The target was RuvC from a Shewanella species, the endonuclease that resolves Holliday junctions. The site was a stretch of beta strands with neighbouring helices and loops, and the binder was a 113-residue nanobody.

Target sequence: MAIILGVDPGSRITGYGVIQCLGRQQLYLGSGCIRTSGEDLPLRLKQIFDGISEIIRQYQPDEFAIERVFLAKNADSALKLGQARGAAIVAATVANLPVAEYSATQIKNAVVGTGRAKKEQVQHMIQQLLKLPAAPQADAADALGVAVCHYHTNQSLVALSGRATTRTYGRYR

Starting nanobody: QVQLQESGGGLVQAGGSLRLSCAASGNTDSIKAMGWYRQAPGKEREFVAAINWLGSTLYADSVKGRFTISRDNAKNTVYLQMNSLKPEDTAVYYCASMNLAYWGQGTQVTVSS

Structure prediction before any mutation:
């Protein structure tokens, strides 16, 4: 059994999703967005760090998973996204959480069964899997997809090896 | 900030039933899920069942089909209906918030053969 925090990073909007998993069962715990304000990038990065740190305090996750981003429209956007990702990862590392990273293709494969899935297909499947009464906000849904991807990936590896490849950690308190 | 109080434990014969209650008080708006854990003497505490604020549930394999978790929004109370009880269900049962910040004191369940 594990509580997983998934994150969809963004310099303006960072999505998060939290699930609890046991066997084939997944329980939705919460999701939302950290929205940054102002023009000052260092302060926006601090807002991301503080927001993720607060989510970690509230949900006490055992594991942290974040979307890996390879492509951006231009170099400036790529740098800002990388910095936002870094802020979120540092928050997890300060909390002594193991960090896993997944590509968009890995997330789509795990949630929908095809790496070519459209965003709406991933969001729809997340709503179904977690039994949500309405679709969550898009960035929050994407973050939940990261968490689901993380769980399914580790569950498959455990089945293949007969051993957990993601260590079960007692939460550090 | 939040207090959890269990009730409903006791002694019951194998095959019998008990219903546990966990009443939450204080600042309960921040609690998005609650659950039950149990600890037998000399064993590690183990997960039993959980329910979120949307009514979705999660069960340990050892209790599926025998135990049912439910909630009453008006009373801020979560219930564990335990049916077809076995001697191996004997333990102290704890109610907890799923962020594990808040725990009840525990209630003893003893199942005799």
């Amino acid at each position: 059994m594990a509580i997983i925090l998934g994150v969809d990073p963004g310099s303006r909007i960072t999505g998060y999703g939290v699930i609890q998993c046991l066997g084939r069962q997944q329980l939705y715990l919460g999701s939302g967005c950290i929205r940054t304000s102002g023009e000052d990038l260092p302060l926006r990065l601090k807002q991301i760090f503080d927001g993720i740190s607060e989510i970690i305090r509230q949900y006490q996750p055992d594991e942290f998973a974040i979307e890996r981003v390879f492509l951006a429209k231009n170099a400036d956007s790529a740098l800002k996204l990388g910095q936002a990702r870094g802020a979120a990862i540092v928050a997890a590392t300060v909390a002594n959480l193991p960090v896993a990273e997944y590509s968009a293709t890995q997330i789509k494969n795990a949630v929908v069964g095809t790496g070519r899935a459209k965003k709406e297909q991933v969001q729809h499947m997340i709503q179904q899997l977690l039994k949500l009464p309405a679709a969550p906000q898009a960035d929050a849904a994407d973050a939940l997809g990261v968490a689901v991807c993380h769980y399914h990936t580790n569950q498959s590896l455990v089945a293949l090896s007969g051993r957990a490849t993601t260590r079960t950690y007692g939460r550090y308190r | 900030q939040v207090q959890l109080q269990e009730s409903g434990g006791g002694l019951v014969q194998a095959g019998g039933s008990l219903r546990l209650s966990c009443a939450a008080s204080g600042n309960t708006d921040s609690i998005k899920a609650m659950g039950w854990y149990r600890q037998a003497p000399g064993k590690e505490r183990e997960f039993v069942a959980a329910i979120n604020w949307l009514g979705s549930t999660l069960y340990a394999d050892s209790v599926k089909g025998r135990f049912t978790i439910s909630r009453d929004n008006a009373k801020n109370t979560v219930y564990l209906q335990m049916n077809s009880l076995k001697p191996e269900d004997t333990a102290v049962y704890y109610c907890a918030s799923m962020n594990l910040a808040y725990w009840g004191q525990g209630t003893q369940v003893t199942v005799s053969s």

The structures here were all predicted, and every statement about binding was inferred from them rather than measured. Numbering is sequential along each chain and follows no antibody scheme.

At the start, CDR2 made most of the contacts, including a backbone hydrogen bond from binder Tyr59 to target Gln25. Framework Phe47 rested on target Met1 and Leu22, and Asn99 in CDR3 lay against the target's own Tyr59. Each round made one mutation in the running best, and only predicted improvements were carried forward.

Round 1 changed Leu58 to Asp in CDR2, where the leucine nestled among target Gln20, Leu22, Gln25 and Leu27. The short version: likely far worse binding. The variant could not be placed reliably on the target, probably because a carboxylate is costly to bury between two leucines.

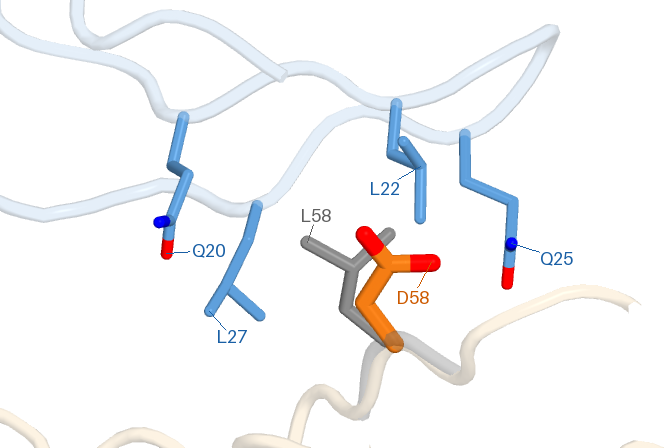
Leu58 to Asp laid onto the earlier pose, with the old side chain gray, the new one orange, and target Gln20, Leu22, Gln25 and Leu27 blue. The close-ups each come from a single predicted structure, whose polar contacts are dashed; the text counts only contacts that most of the models share.

Round 2 tried Lys32 to Tyr in CDR1. The lysine only grazed target Leu29 and Tyr59. This binder was predicted to bind much more weakly than the running best. No convincing complex emerged, and such light original contacts do not explain so large a loss.

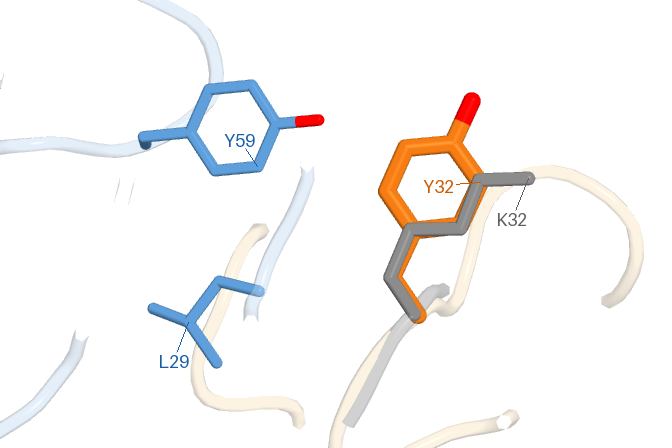
Lys32 to Tyr laid onto the earlier pose, beside target Leu29 and Tyr59.

Round 3 took Ser56 to Lys, at a CDR2 position that brushed target Leu27 and Lys131. Predicted affinity showed a steep decline from the running best. The binding mode became uncertain, perhaps because the new positive charge was repelled by target Lys131.

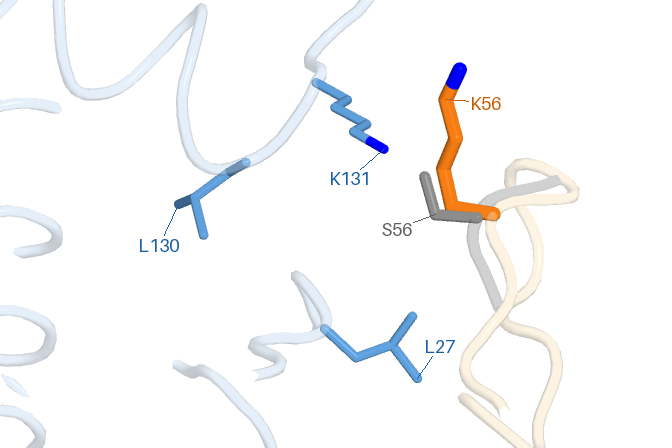
Ser56 to Lys, with target Leu27, Leu130 and Lys131.

Round 4 changed the same lightly engaged Ser56 to Asn. In short, binding was likely better, and Asn56 was kept. It now packed against target Lys131, suggesting that a slightly larger neutral side chain could close a gap the serine had left.

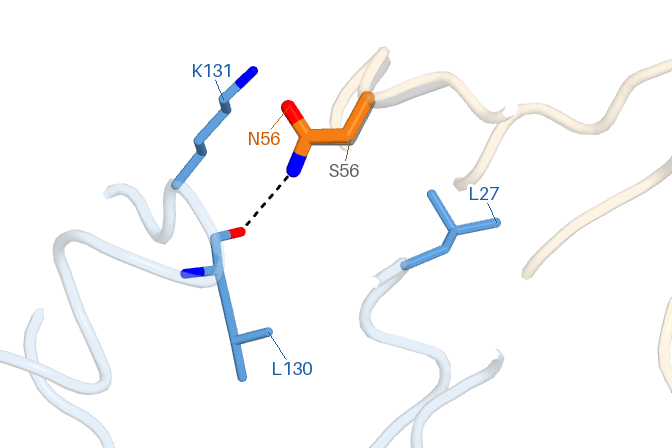
Ser56 to Asn, with target Leu27, Leu130 and Lys131.

Round 5 tried Asn56 to Gln, lengthening the residue that lay against target Lys131. This variant was expected to bind far more weakly than the running best. It had no dependable pose. Since both residues carry an amide, reach and geometry probably mattered, and length may also have counted against the earlier lysine.

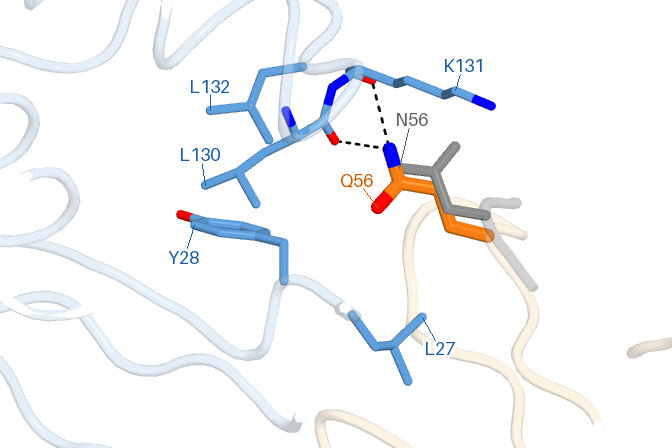
Asn56 to Gln, with target Leu27, Tyr28, Leu130, Lys131 and Leu132.

Round 6 changed Asn52 to Thr in CDR2. The asparagine sat on target Leu27 and hydrogen bonded to the backbone of target Tyr28. Computed affinity fell far below the running best. The placement was unreliable, plausibly because the shorter, branched threonine could not reproduce that hydrogen bond.

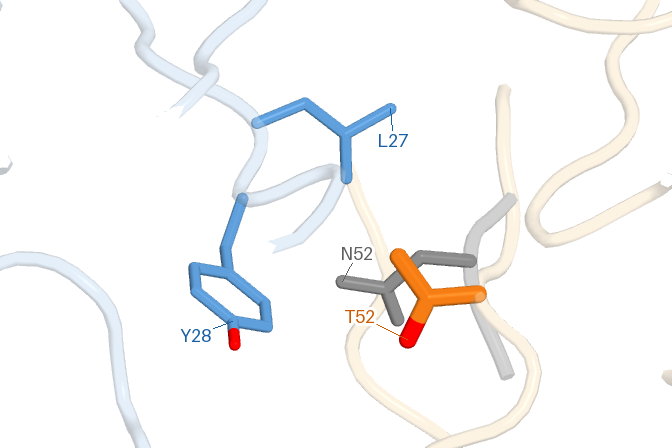
Asn52 to Thr, with target Leu27 and Tyr28.

Round 7 took Ala33 to Arg in CDR1, where the alanine just reached target Leu29. The upshot was likely much worse binding. No trustworthy pose was found. A long, charged side chain may have been hard to accommodate against this largely hydrophobic strand.

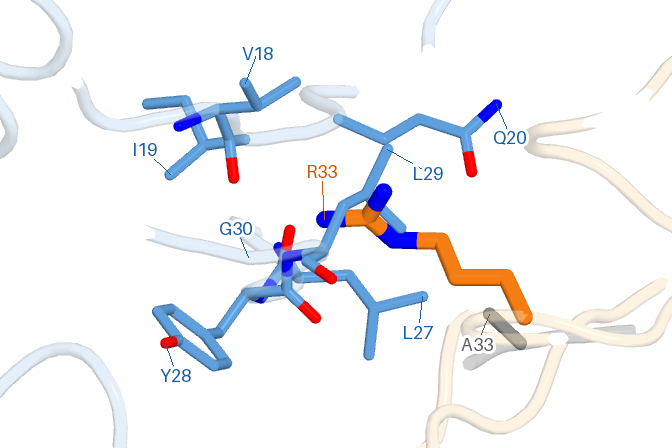
Ala33 to Arg laid onto the earlier pose, near target residues including Gln20, Leu27, Tyr28 and Leu29.

Round 8 tried Leu58 to Thr, replacing the side chain cradled by target Gln20, Leu22, Gln25 and Leu27. This binder was modelled as binding far more weakly than the running best. Its position on the target was unresolved. Threonine is neutral, so the trouble with aspartate probably included lost hydrophobic packing as well as charge.

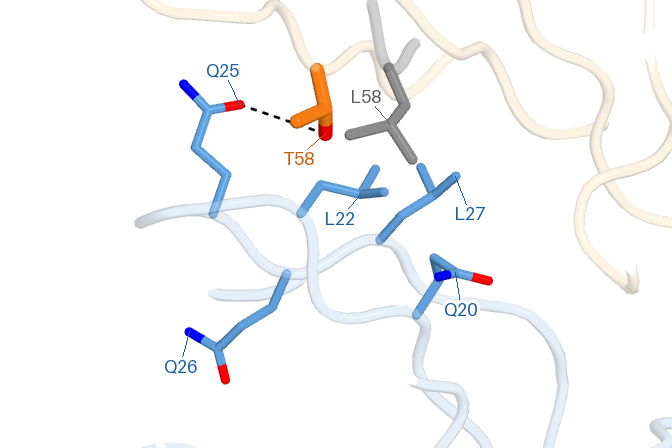
Leu58 to Thr, with target Gln20, Leu22, Gln25, Gln26 and Leu27.

Round 9 changed Ala101 to Arg in CDR3, where the alanine had no consistent target contact. Predicted affinity improved over the running best, and Arg101 was carried forward. The arginine lay against target Gln60 and hydrogen bonded to its backbone. Elsewhere, binder Lys32 settled onto target Tyr59 and binder Tyr37 onto target Met1, while binder Leu54 lost a contact with target Leu132. Arginine's reach probably gave CDR3 an extra foothold, though those other shifts may have contributed.

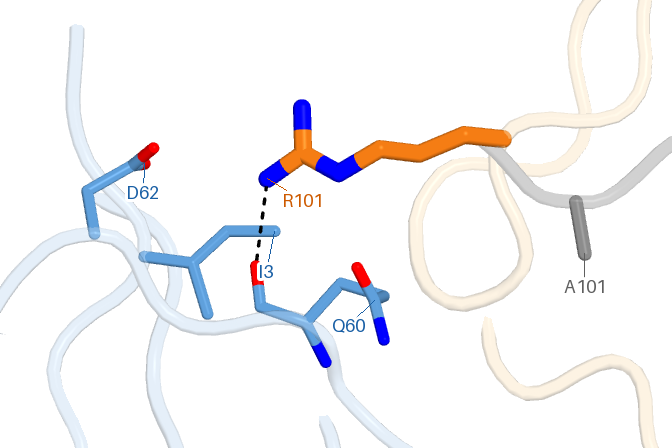
Ala101 to Arg, with target Ile3, Gln60 and Asp62.

Round 10 took the neighbouring Leu100 to Arg. The leucine likewise had no steady partner on the target. Put briefly, binding was likely better, and Arg100 stayed. It packed against target Ile3, hydrogen bonded to the backbone of target Gln60 and formed a salt bridge with target Asp62.

Binder Asn99 also gained a hydrogen bond to the backbone of target Gln58. Against that, binder Lys32 lost its packing on target Tyr59, and binder Arg101 stopped packing on target Gln60 and ended up near the like charge of target Arg57. The salt bridge and hydrogen bonds presumably outweighed those costs.

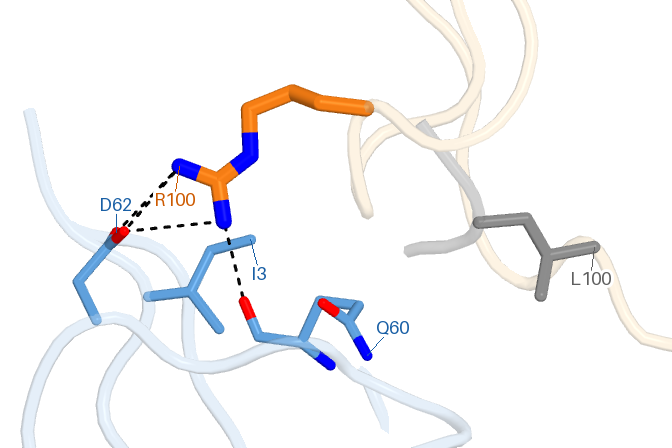
Leu100 to Arg, with the old binder laid onto the new pose beside target Ile3, Gln60 and Asp62.

Round 11 tried Ala50 to Val in CDR2. The alanine made only glancing contact with target Gln20 and Leu27. This variant was predicted to bind more weakly than the running best. Valine did pack against target Leu27, but binder Tyr37 came off target Met1. The added bulk may have nudged the nanobody, trading one contact for another.

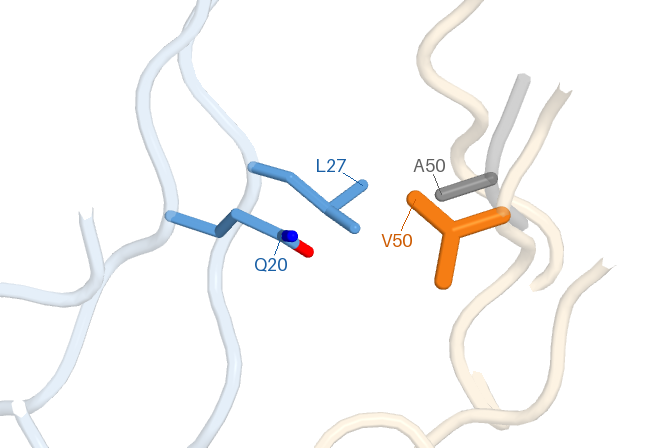
Ala50 to Val, with target Gln20 and Leu27.

Round 12 changed Leu54 to Val in CDR2, where the leucine touched both target Tyr28 and Pro133. Modelled affinity dropped sharply from the running best. Valine held on to the proline only, and was probably too short to span both rings.

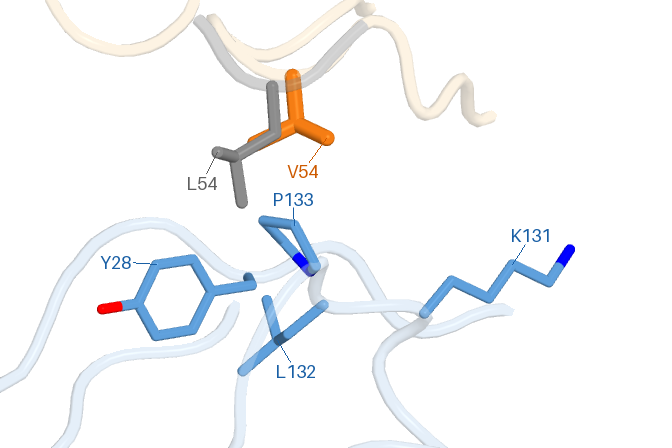
Leu54 to Val, with target Tyr28, Lys131, Leu132 and Pro133.

Round 13 took Leu54 to Arg, at that same bridge between target Tyr28 and Pro133. The short version: likely far worse binding. Again only the proline contact survived. Arginine has length to spare, so leucine's shape and nonpolar tip appeared to matter too.

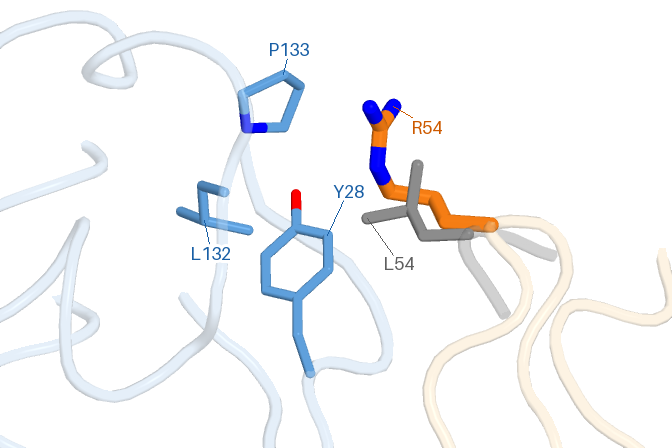
Leu54 to Arg, with target Tyr28, Leu132 and Pro133.

Round 14 tried Ala33 to Tyr. In the running best, this CDR1 alanine skimmed target Leu27 and Leu29. The new binder was expected to bind more weakly. The ring packed against target Leu29 and Tyr59, but binder Leu54 lost target Tyr28. That contact had also vanished in the previous two rounds, which suggests it was worth more than the new packing.

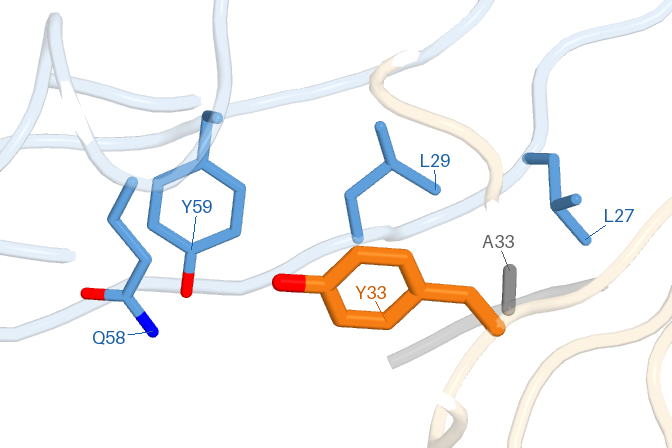
Ala33 to Tyr, with target Leu27, Leu29, Gln58 and Tyr59.

Round 15 changed Leu54 to Lys, again replacing the partner of target Tyr28 and Pro133. Predicted affinity declined steeply from the running best. No reliable complex was obtained. As with arginine, a flexible, charged chain was probably a poor substitute for compact hydrophobic packing.

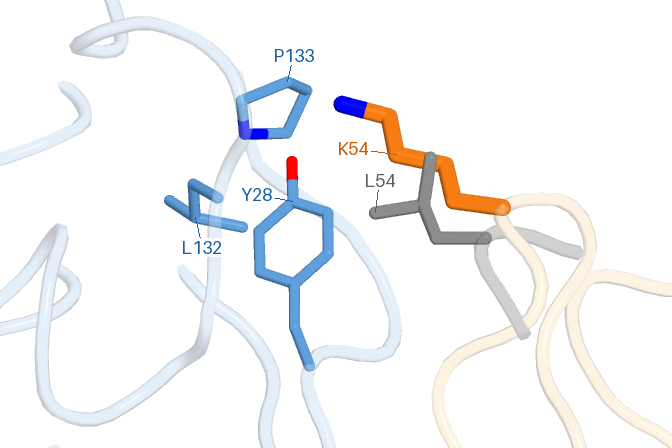
Leu54 to Lys, with target Tyr28, Leu132 and Pro133.

Round 16 took Leu58 to Trp, in the patch formed by target Gln20, Leu22, Gln25 and Leu27. In brief, binding was likely much worse. The variant had no well-defined pose. Tryptophan is hydrophobic but was presumably too large, which together with the aspartate and threonine results pointed to a need for both size and chemistry to match.

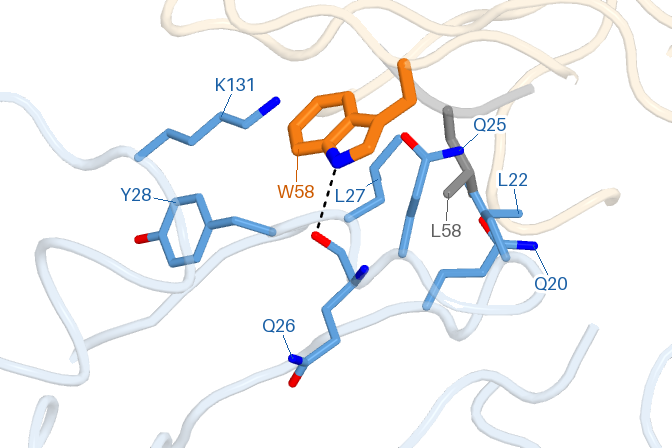
Leu58 to Trp, near target residues including Gln20, Leu22, Gln25 and Leu27.

The best design overall combined Ser56 to Asn, Leu100 to Arg and Ala101 to Arg. It was predicted to bind far better than the starting nanobody, with a confidently modelled interface.

Final nanobody: QVQLQESGGGLVQAGGSLRLSCAASGNTDSIKAMGWYRQAPGKEREFVAAINWLGNTLYADSVKGRFTISRDNAKNTVYLQMNSLKPEDTAVYYCASMNRRYWGQGTQVTVSS

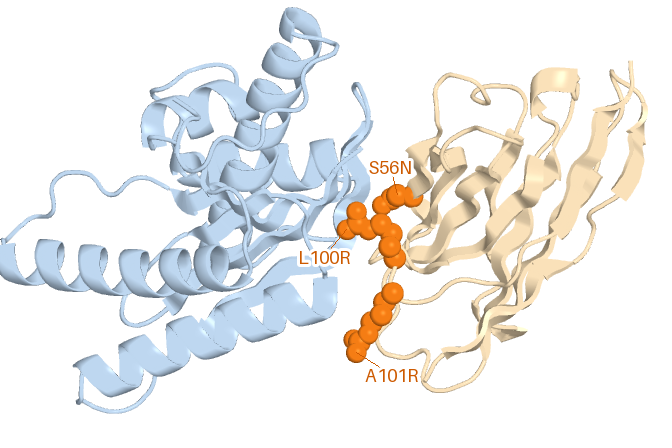
The whole final complex, with the target pale blue, the binder pale orange and the side chains that differ from the start as orange spheres.

For this target, the predictions favored a closely fitted CDR2. That meant leucine at binder position 58 against target Leu22 and Leu27, leucine at 54 spanning target Tyr28 and Pro133, asparagine at 52 bonding to the target Tyr28 backbone, and a short neutral amide at 56 beside target Lys131. Binder Tyr37, Phe47, Trp53, Tyr59, Met98 and Asn99 also contributed contacts, but were never varied.

In CDR3, the predictions favored arginine at 100, reaching target Ile3, Gln60 and Asp62. Arginine at 101 also helped when introduced, although its final position near target Arg57 left its continuing value unclear. They disfavored extra bulk at binder positions 33 and 50, tyrosine at 32, threonine at 52, longer side chains at 56, and every replacement tried for the leucines at 54 and 58.